# Substitutions in a nanobody against a Sphingomonas DUF6894 protein

The target, a DUF6894 domain-containing protein from an unclassified Sphingomonas: MPQYYFHIHNGSGLTPDEEGQDLPGPREAHAAALAGIRSLLAGEVDEGSLDLDGRLEITDALGEPVRTVPFAEAVAVTPPGRENR

The starting nanobody: QVQLVESGGGLVQAGDSLRLSCAASGRTSRVNLMGWFRQAPGKERERVASINLIFGRTDYADSVKGRFTISRDNAKRTLYLQMNTLKPEDTAVYYCAARESIDNVYWGQGTQVTVSS

Here is the predicted structure of the unmutated complex.
């Protein structure tokens, strides 16, 4: 199976994925990226913050880009209504 | 700012087990990788084990594979190293490390593990 690497870019900088994960193809890699982002954001929410300014970069075993997944793509956010302004 | 405090070290005999703990405090939600390192007198610090906190993947130095297990609790604030079948060559100061990014790594003060023959 091909190996994919999931690198995080956010306000803290770059967190490289040095181990990678064997997955059947790019669709499965994209699904894994979404799951990873959701896990990351859940941890932030547990500490009372949420920062969507970041991305996950998927690369293959040769280091070539496969896909960039912005954090905002992984979640749907419904802002509060304007009647309380 | 992340603070790390190791515990669980001590003096044991070869073949014994020990469990190290690393309590993390502060703003830990941006910590994406944690690990254990060790340094024996006169040697360079070496990585023992690591765990990716996002994807749950673990990695081990060849010298400890099959004997050591890294894990974390459900709150993701305590890191463990289960050390089985200890050998005198495992004698070292063991350090907990937490990484937010390639340029931002936090270290504990270390805990001594001594394995006698």
């Amino acid at each position: 199976m091909p190996q994919y690497y999931f690198h995080i870019h956010n306000g803290s900088g770059l967190t490289p994925d040095e181990e990678g994960q064997d997955l059947p193809g790019p669709r499965e890699a994209h699904a894994a990226a979404l799951a990873g982002i959701r896990s990351l954001l859940a941890g932030e929410v547990d500490e009372g913050s949420l920062d969507l300014d970041g991305r996950l970069e998927i690369t293959d075993a040769l280091g070539e880009p496969v896909r960039t997944v912005p954090f905002a793509e992984a979640v749907a956010v419904t802002p509060p209504g304007r009647e309380n302004r | 700012q992340v603070q790390l405090v190791e515990s669980g070290g001590g003096l044991v005999q070869a073949g014994d087990s020990l469990r190290l703990s690393c309590a993390a405090s502060g703003r830990t939600s941006r910590v994406n990788l944690m690990g254990w390192f060790r340094q024996a007198p006169g040697k360079e610090r070496e990585r023992v084990a690591s765990i990716n906190l996002i994807f749950g993947r673990t990695d081990y130095a060849d010298s400890v594979k099959g004997r050591f297990t890294i894990s974390r609790d459900n709150a993701k604030r305590t890191l463990y190293l289960q050390m089985n079948t200890l050998k005198p060559e495992d004698t070292a100061v063991y350090y907990c490390a937490a990484r937010e990014s390639i340029d931002n790594v936090y270290w504990g003060q270390g805990t001594q593990v001594t394995v006698s023959s």

Numbering is sequential along each chain, without antibody conventions. All structures and outcomes here are model predictions rather than experimental results.

The nanobody's CDR1 loop faces target Glu44, Glu47 and Asp51. CDR2 covers a hydrophobic patch formed by target Phe6, Ile8, Gly36 and Leu40, and reaches the acidic stretch from Asp17 to Glu19. CDR3 runs along the target loop from Ser12 to Pro16.

Each mutant is built on and compared with the best design so far, and its substitutions are kept only if it takes that place.

## T58Q

Predicted affinity class for T58Q: essentially unaltered. In CDR2, threonine only grazes target Glu19, and the longer glutamine does no more. Thr58 stays.

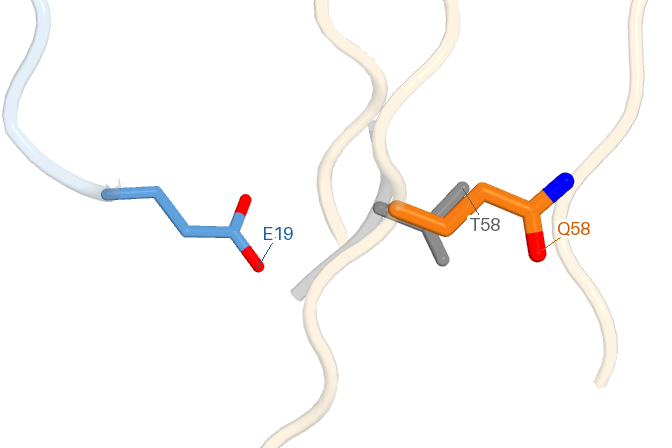
T58Q near target Glu19, with the old side chain gray, the new one orange and target residues blue. Each close-up shows one of several predicted models, with close polar atoms joined by dashes; only those that persist from model to model count as bonds in the text.

## S29K, N32L, E100L and S101I

S29K, N32L, E100L and S101I: a far worse binder, as modelled. The original residues hydrogen-bond to target Glu47, Thr15 and Ser12, and leucine and isoleucine side chains cannot form such bonds. However, the mutant has no reliable pose, so the cause remains open.

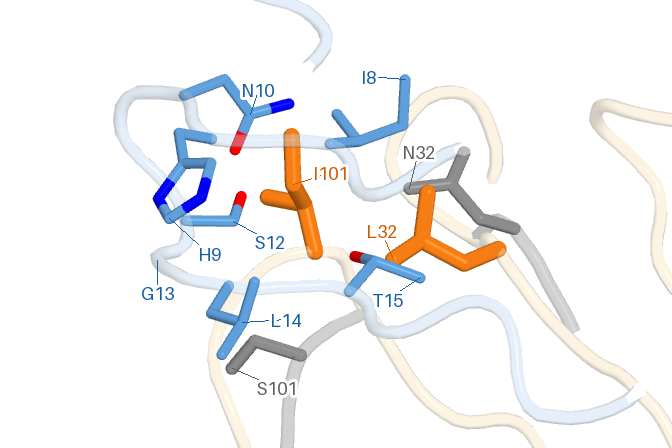
S101I and N32L, laid onto the earlier pose, near target Ile8, Ser12, Gly13 and Thr15.

## I54V

I54V is expected to improve binding. Valine, one carbon smaller, keeps this CDR2 position against target Gly36 and Leu40, while binder Asn32 takes over the contact with Ile8. Binder Arg99 loses its salt bridge to target Glu18. The smaller side chain may seat more easily against the helix, and this becomes the best design so far.

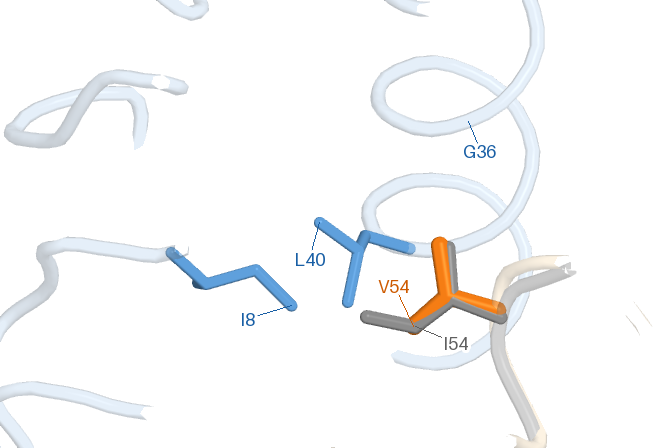
I54V beside target Ile8, Gly36 and Leu40.

## G26K

Predicted affinity class for G26K: compromised. Gly26 in CDR1 brushes target Glu47, but lysine finds no lasting partner. Although binder Val54 gains target Ile8, Arg30 loses its hydrogen bond to target Ser12 and Arg77 its salt bridge to target Glu47. Glycine's flexibility may help position the loop.

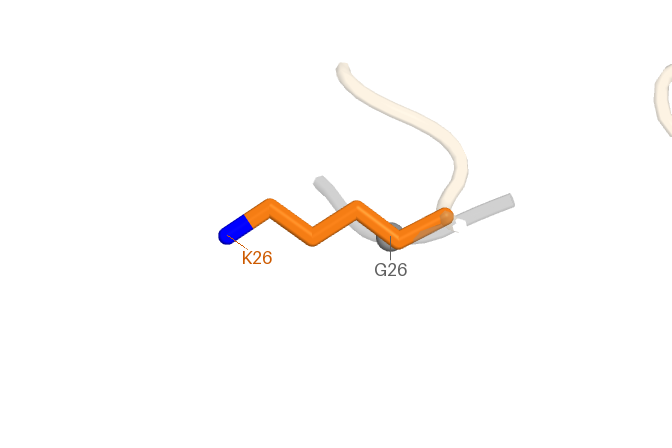
G26K, with no target residue close enough to draw.

## T28Q, R30F, R57Y and E100D

T28Q, R30F, R57Y and E100D: a much worse binder in the prediction, with no dependable pose. Binder Arg30 forms salt bridges with target Glu44 and Asp51, and Arg57 with Asp17 and Glu19. Exchanging both for neutral rings plausibly hurts on this acidic surface, though neither substitution is isolated.

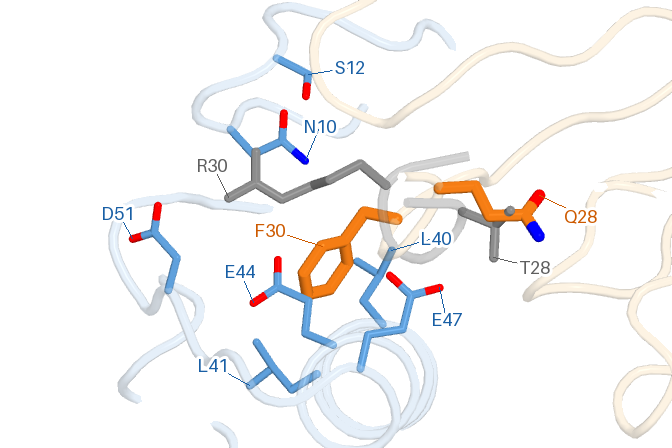
R30F and T28Q, laid onto the earlier pose, near target Ser12, Glu44, Glu47 and Asp51.

## L33I

L33I is expected to strengthen binding. Leucine at this CDR1 position has no consistent target contact, whereas isoleucine rests against target Thr15, probably because it branches closer to the backbone. Binder Val54 also reaches target Ile8. The best design so far now carries I54V and L33I.

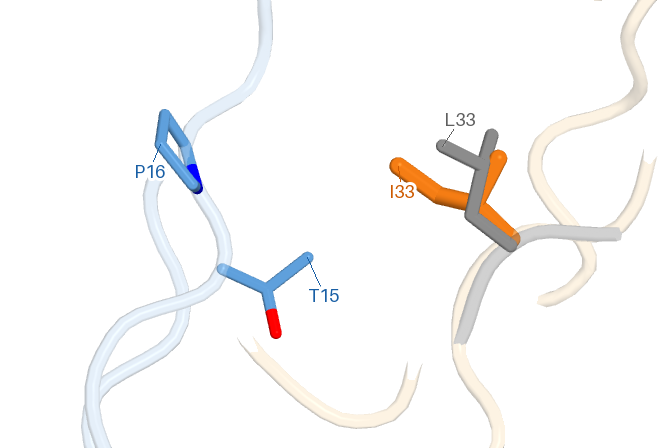
L33I beside target Thr15 and Pro16.

## N32H, R57N, D59V and I102F

Predicted affinity class for N32H, R57N, D59V and I102F: severely compromised. His32 trades target Thr15 for Leu40, Asn57 reduces the salt bridge with target Asp17 to a hydrogen bond, and Phe102 leaves target Pro16. Val59 removes a negative charge beside target Glu19, and binder Arg47 gains a salt bridge to Glu18, but the losses apparently dominate.

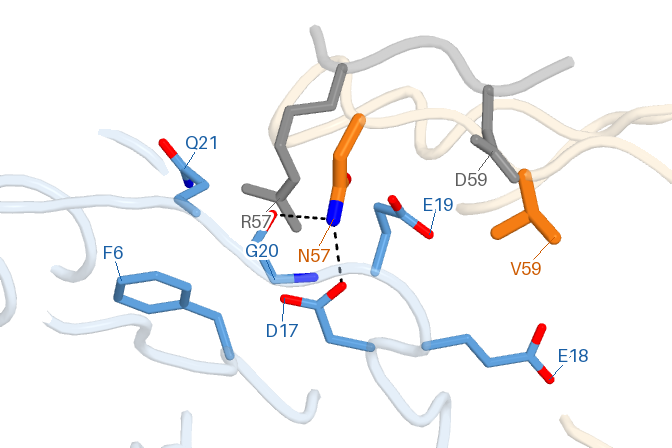
R57N and D59V near target Asp17, Glu19, Gly20 and Gln21.

## S29H, V54Q, R99S and I102V

S29H, V54Q, R99S and I102V: a worse binder, as computed. His29 and Val102 preserve the earlier contacts, and position 99 has no steady partner either way. Gln54 hydrogen-bonds to target Ser39 and the Leu40 backbone but leaves Ile8 and Gly36. A polar group on this hydrophobic patch is a likely, though unproven, cause.

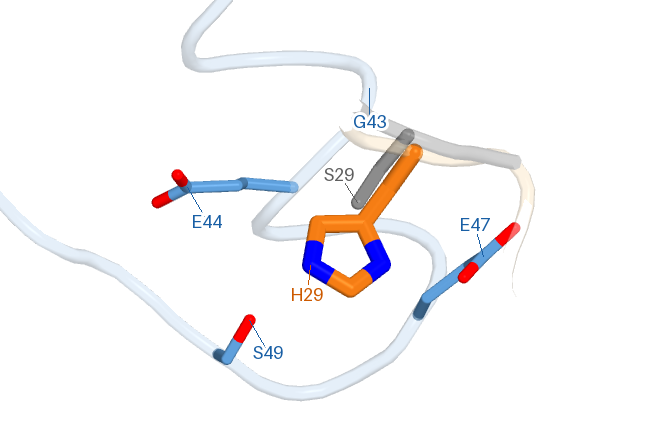
S29H beside target Gly43, Glu44 and Glu47.

## R30P, F55Q, S101A and I102T

R30P, F55Q, S101A and I102T are expected to weaken binding greatly, and no convincing pose emerges. The mutant gives up the charge facing target Glu44 and Asp51, the ring lying on Phe6 and Gly36, and the hydroxyl beside the Ser12 backbone. Any of these could matter.

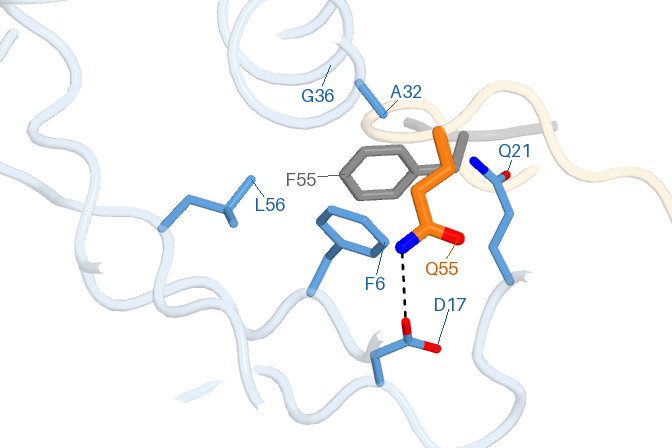
F55Q near target Phe6, Gly36 and Leu56.

## S29F, N32M, S101T and I102L

Predicted affinity class for S29F, N32M, S101T and I102L: heavily compromised. Each new residue still touches the target, but each loses a hydrogen bond, to target Glu47, Thr15, Ser12 and Leu14 respectively. Binder Arg30 also parts from target Glu44, and Ile33 from Thr15. Added hydrophobic bulk seems a poor exchange for this polar network.

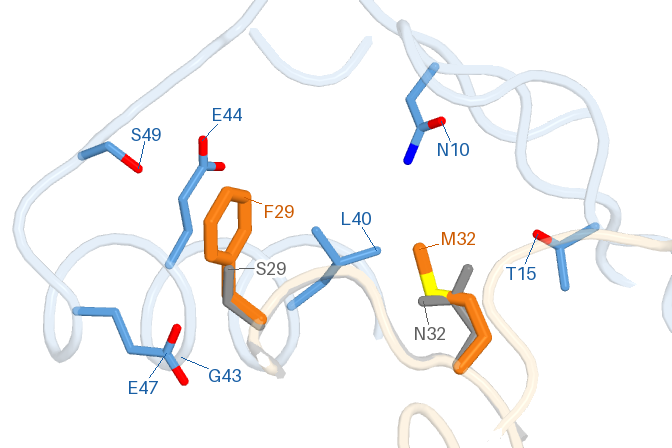
S29F and N32M near target Thr15, Leu40, Glu44 and Glu47.

## T28S, R30Q, R99Q and I102Y

T28S, R30Q, R99Q and I102Y: a far worse binder, by prediction. Ser28 and Tyr102 retain their predecessors' contacts, and Gln99 remains unengaged. Neutral Gln30 keeps the hydrogen bond to target Ser12 but loses the salt bridges to Glu44 and Asp51, making the missing charge the leading suspect.

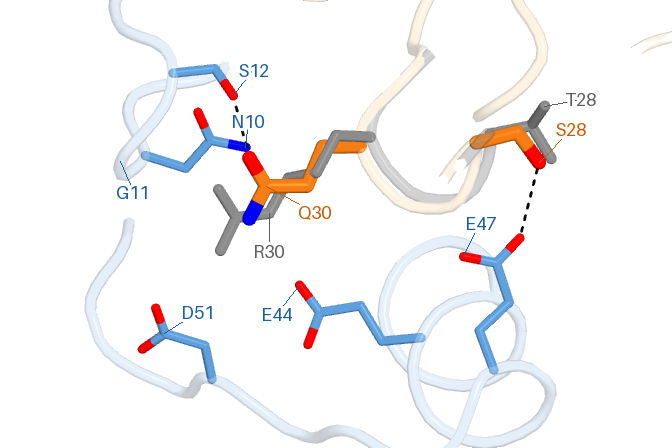
R30Q and T28S near target Ser12, Glu44, Glu47 and Asp51.

## S50Y, F55I, D59E and S101V

S50Y, F55I, D59E and S101V are expected to weaken binding sharply. The mutant adds bulk and keeps a negative charge near target Glu19, removes the ring from target Phe6, and drops the hydroxyl facing Ser12. Without a trustworthy pose, these effects cannot be separated.

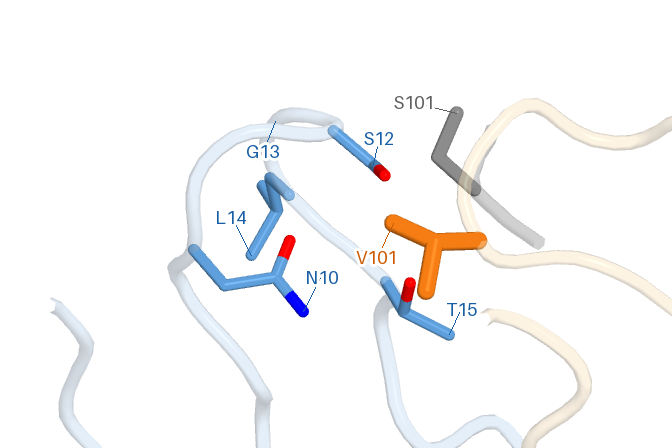
S101V near target Ser12, Gly13 and Leu14.

## V54I

Predicted affinity class for V54I: compromised. The restored isoleucine touches target Gly36 and Leu40 but, despite its size, misses Ile8. Valine thus prevails with either leucine or isoleucine at binder position 33, suggesting that space here is limited.

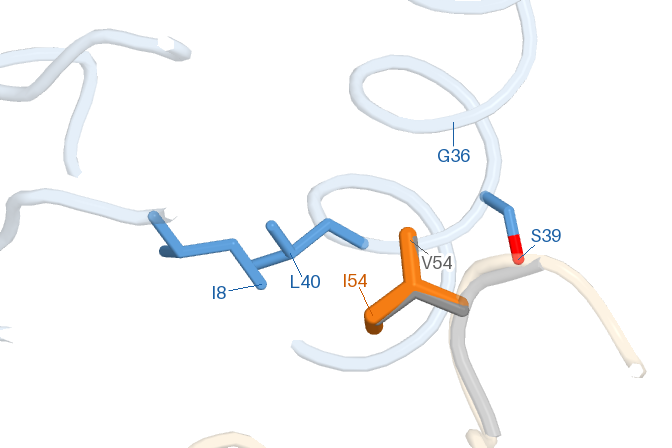
V54I beside target Ile8, Gly36 and Leu40.

## I102R

I102R: no appreciable change in predicted binding. Arginine keeps the backbone hydrogen bond to target Leu14 and lies against Pro16, as its long aliphatic stem allows. Its charge finds no partner, and Ile102 remains for now.

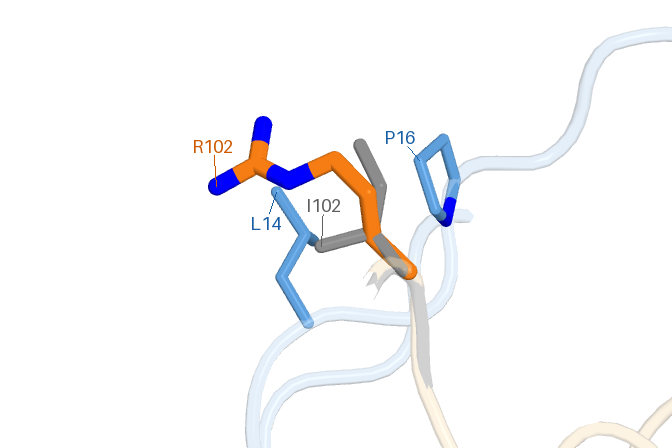
I102R beside target Leu14 and Pro16.

## G26D, T28V, S29P and F55Y

G26D, T28V, S29P and F55Y are expected to weaken binding substantially, leaving no credible pose. Near target Glu47, aspartate adds a like charge, valine removes a hydroxyl and proline removes a backbone NH. Tyr55 also brings a hydroxyl to the hydrophobic patch. Their individual effects are unknown.

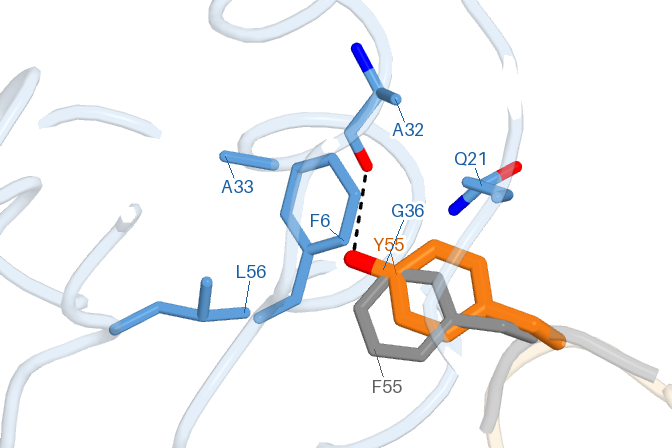
F55Y near target Phe6, Ala32, Gly36 and Leu56.

## S29A

Predicted affinity class for S29A: about unaltered. Alanine loses the side-chain hydrogen bond to target Glu47 but retains the backbone one and still sits against Glu44 and Glu47. The hydroxyl appears dispensable, and the best design so far is unchanged.

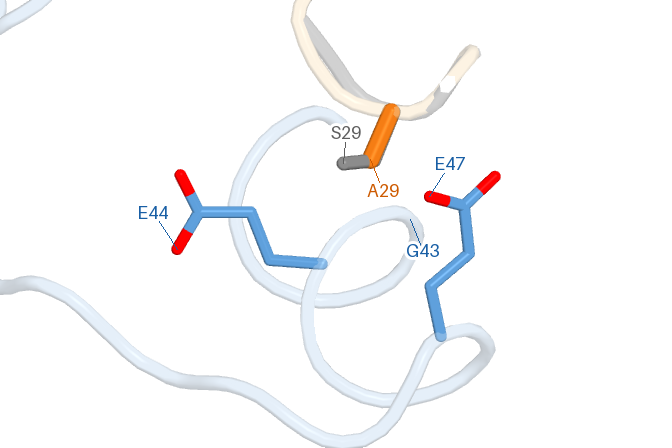
S29A beside target Gly43, Glu44 and Glu47.

## S29A, G56D, D59Y and I102R

S29A, G56D, D59Y and I102R: a better binder, as modelled. Ala29 and Arg102 behave as they do singly, and Asp56 has no stable target contact. Tyr59 leans on target Glu19 without aspartate's repulsion, while binder framework Arg47 gains salt bridges to Glu18 and Glu19. Charge relief is a plausible explanation, although D59Y is not tested alone. All four substitutions enter the best design so far.

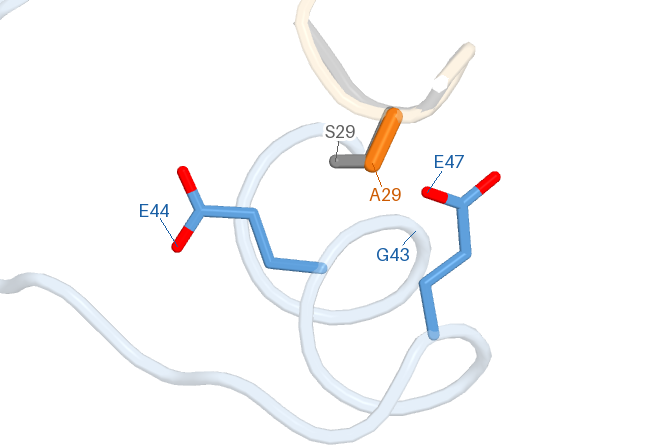
S29A, one of this mutant's substitutions, near target Gly43, Glu44 and Glu47.

## N52D

N52D is expected to weaken binding. Asn52 in CDR2 only skims target Asp17, but aspartate puts a like charge beside it. Repulsion probably unsettles the neighborhood, since binder Ile33 loses target Thr15, Arg47 its salt bridge to Glu18, and Arg57 its packing against Gly20. Asn52 stays.

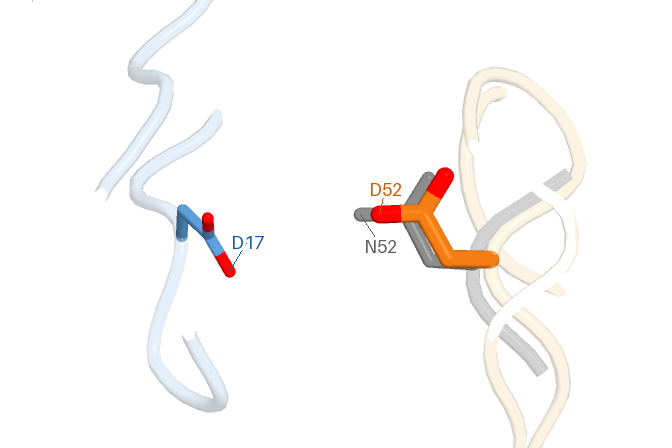
N52D beside target Asp17.

## The final design

The best design overall: QVQLVESGGGLVQAGDSLRLSCAASGRTARVNIMGWFRQAPGKERERVASINLVFDRTYYADSVKGRFTISRDNAKRTLYLQMNTLKPEDTAVYYCAARESRDNVYWGQGTQVTVSS

It carries S29A, L33I, I54V, G56D, D59Y and I102R, and is predicted to bind far better than the start, with a confidently modelled interface.

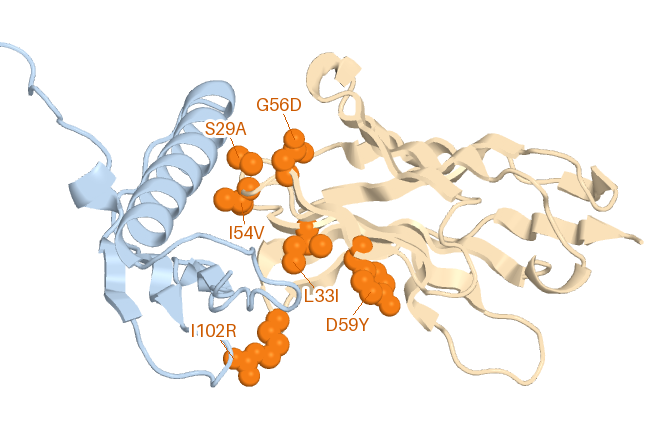
The final complex, with the target pale blue, the binder pale orange and side chains that differ from the start as orange spheres.

## What this target wants from a binder

The predictions favor positive charge facing the target's acidic clusters: binder Arg30 at Glu44 and Asp51, Arg77 at Glu47, Arg57 at Asp17, and Arg47 at Glu18 and Glu19. Nearby, they prefer neutral Asn52 and, less certainly, Tyr59.

They also favor closely fitting hydrophobic residues: Val54 on target Ile8, Gly36 and Leu40, Phe55 on Phe6, Gly36 and Leu56, and Ile33 on Thr15. Small polar Thr28, Asn32 and Ser101 hydrogen-bond to target Glu47, Thr15 and Ser12. Binder positions 29 and 102 accept alanine and arginine while keeping their backbone hydrogen bonds.

The models argue against a negative charge beside target Asp17, a larger residue at binder position 54, and replacing Gly26. Every mutant that replaces Arg30, Asn32, Phe55, Arg57 or Ser101 is also predicted to bind far worse, although that evidence comes entirely from combined substitutions.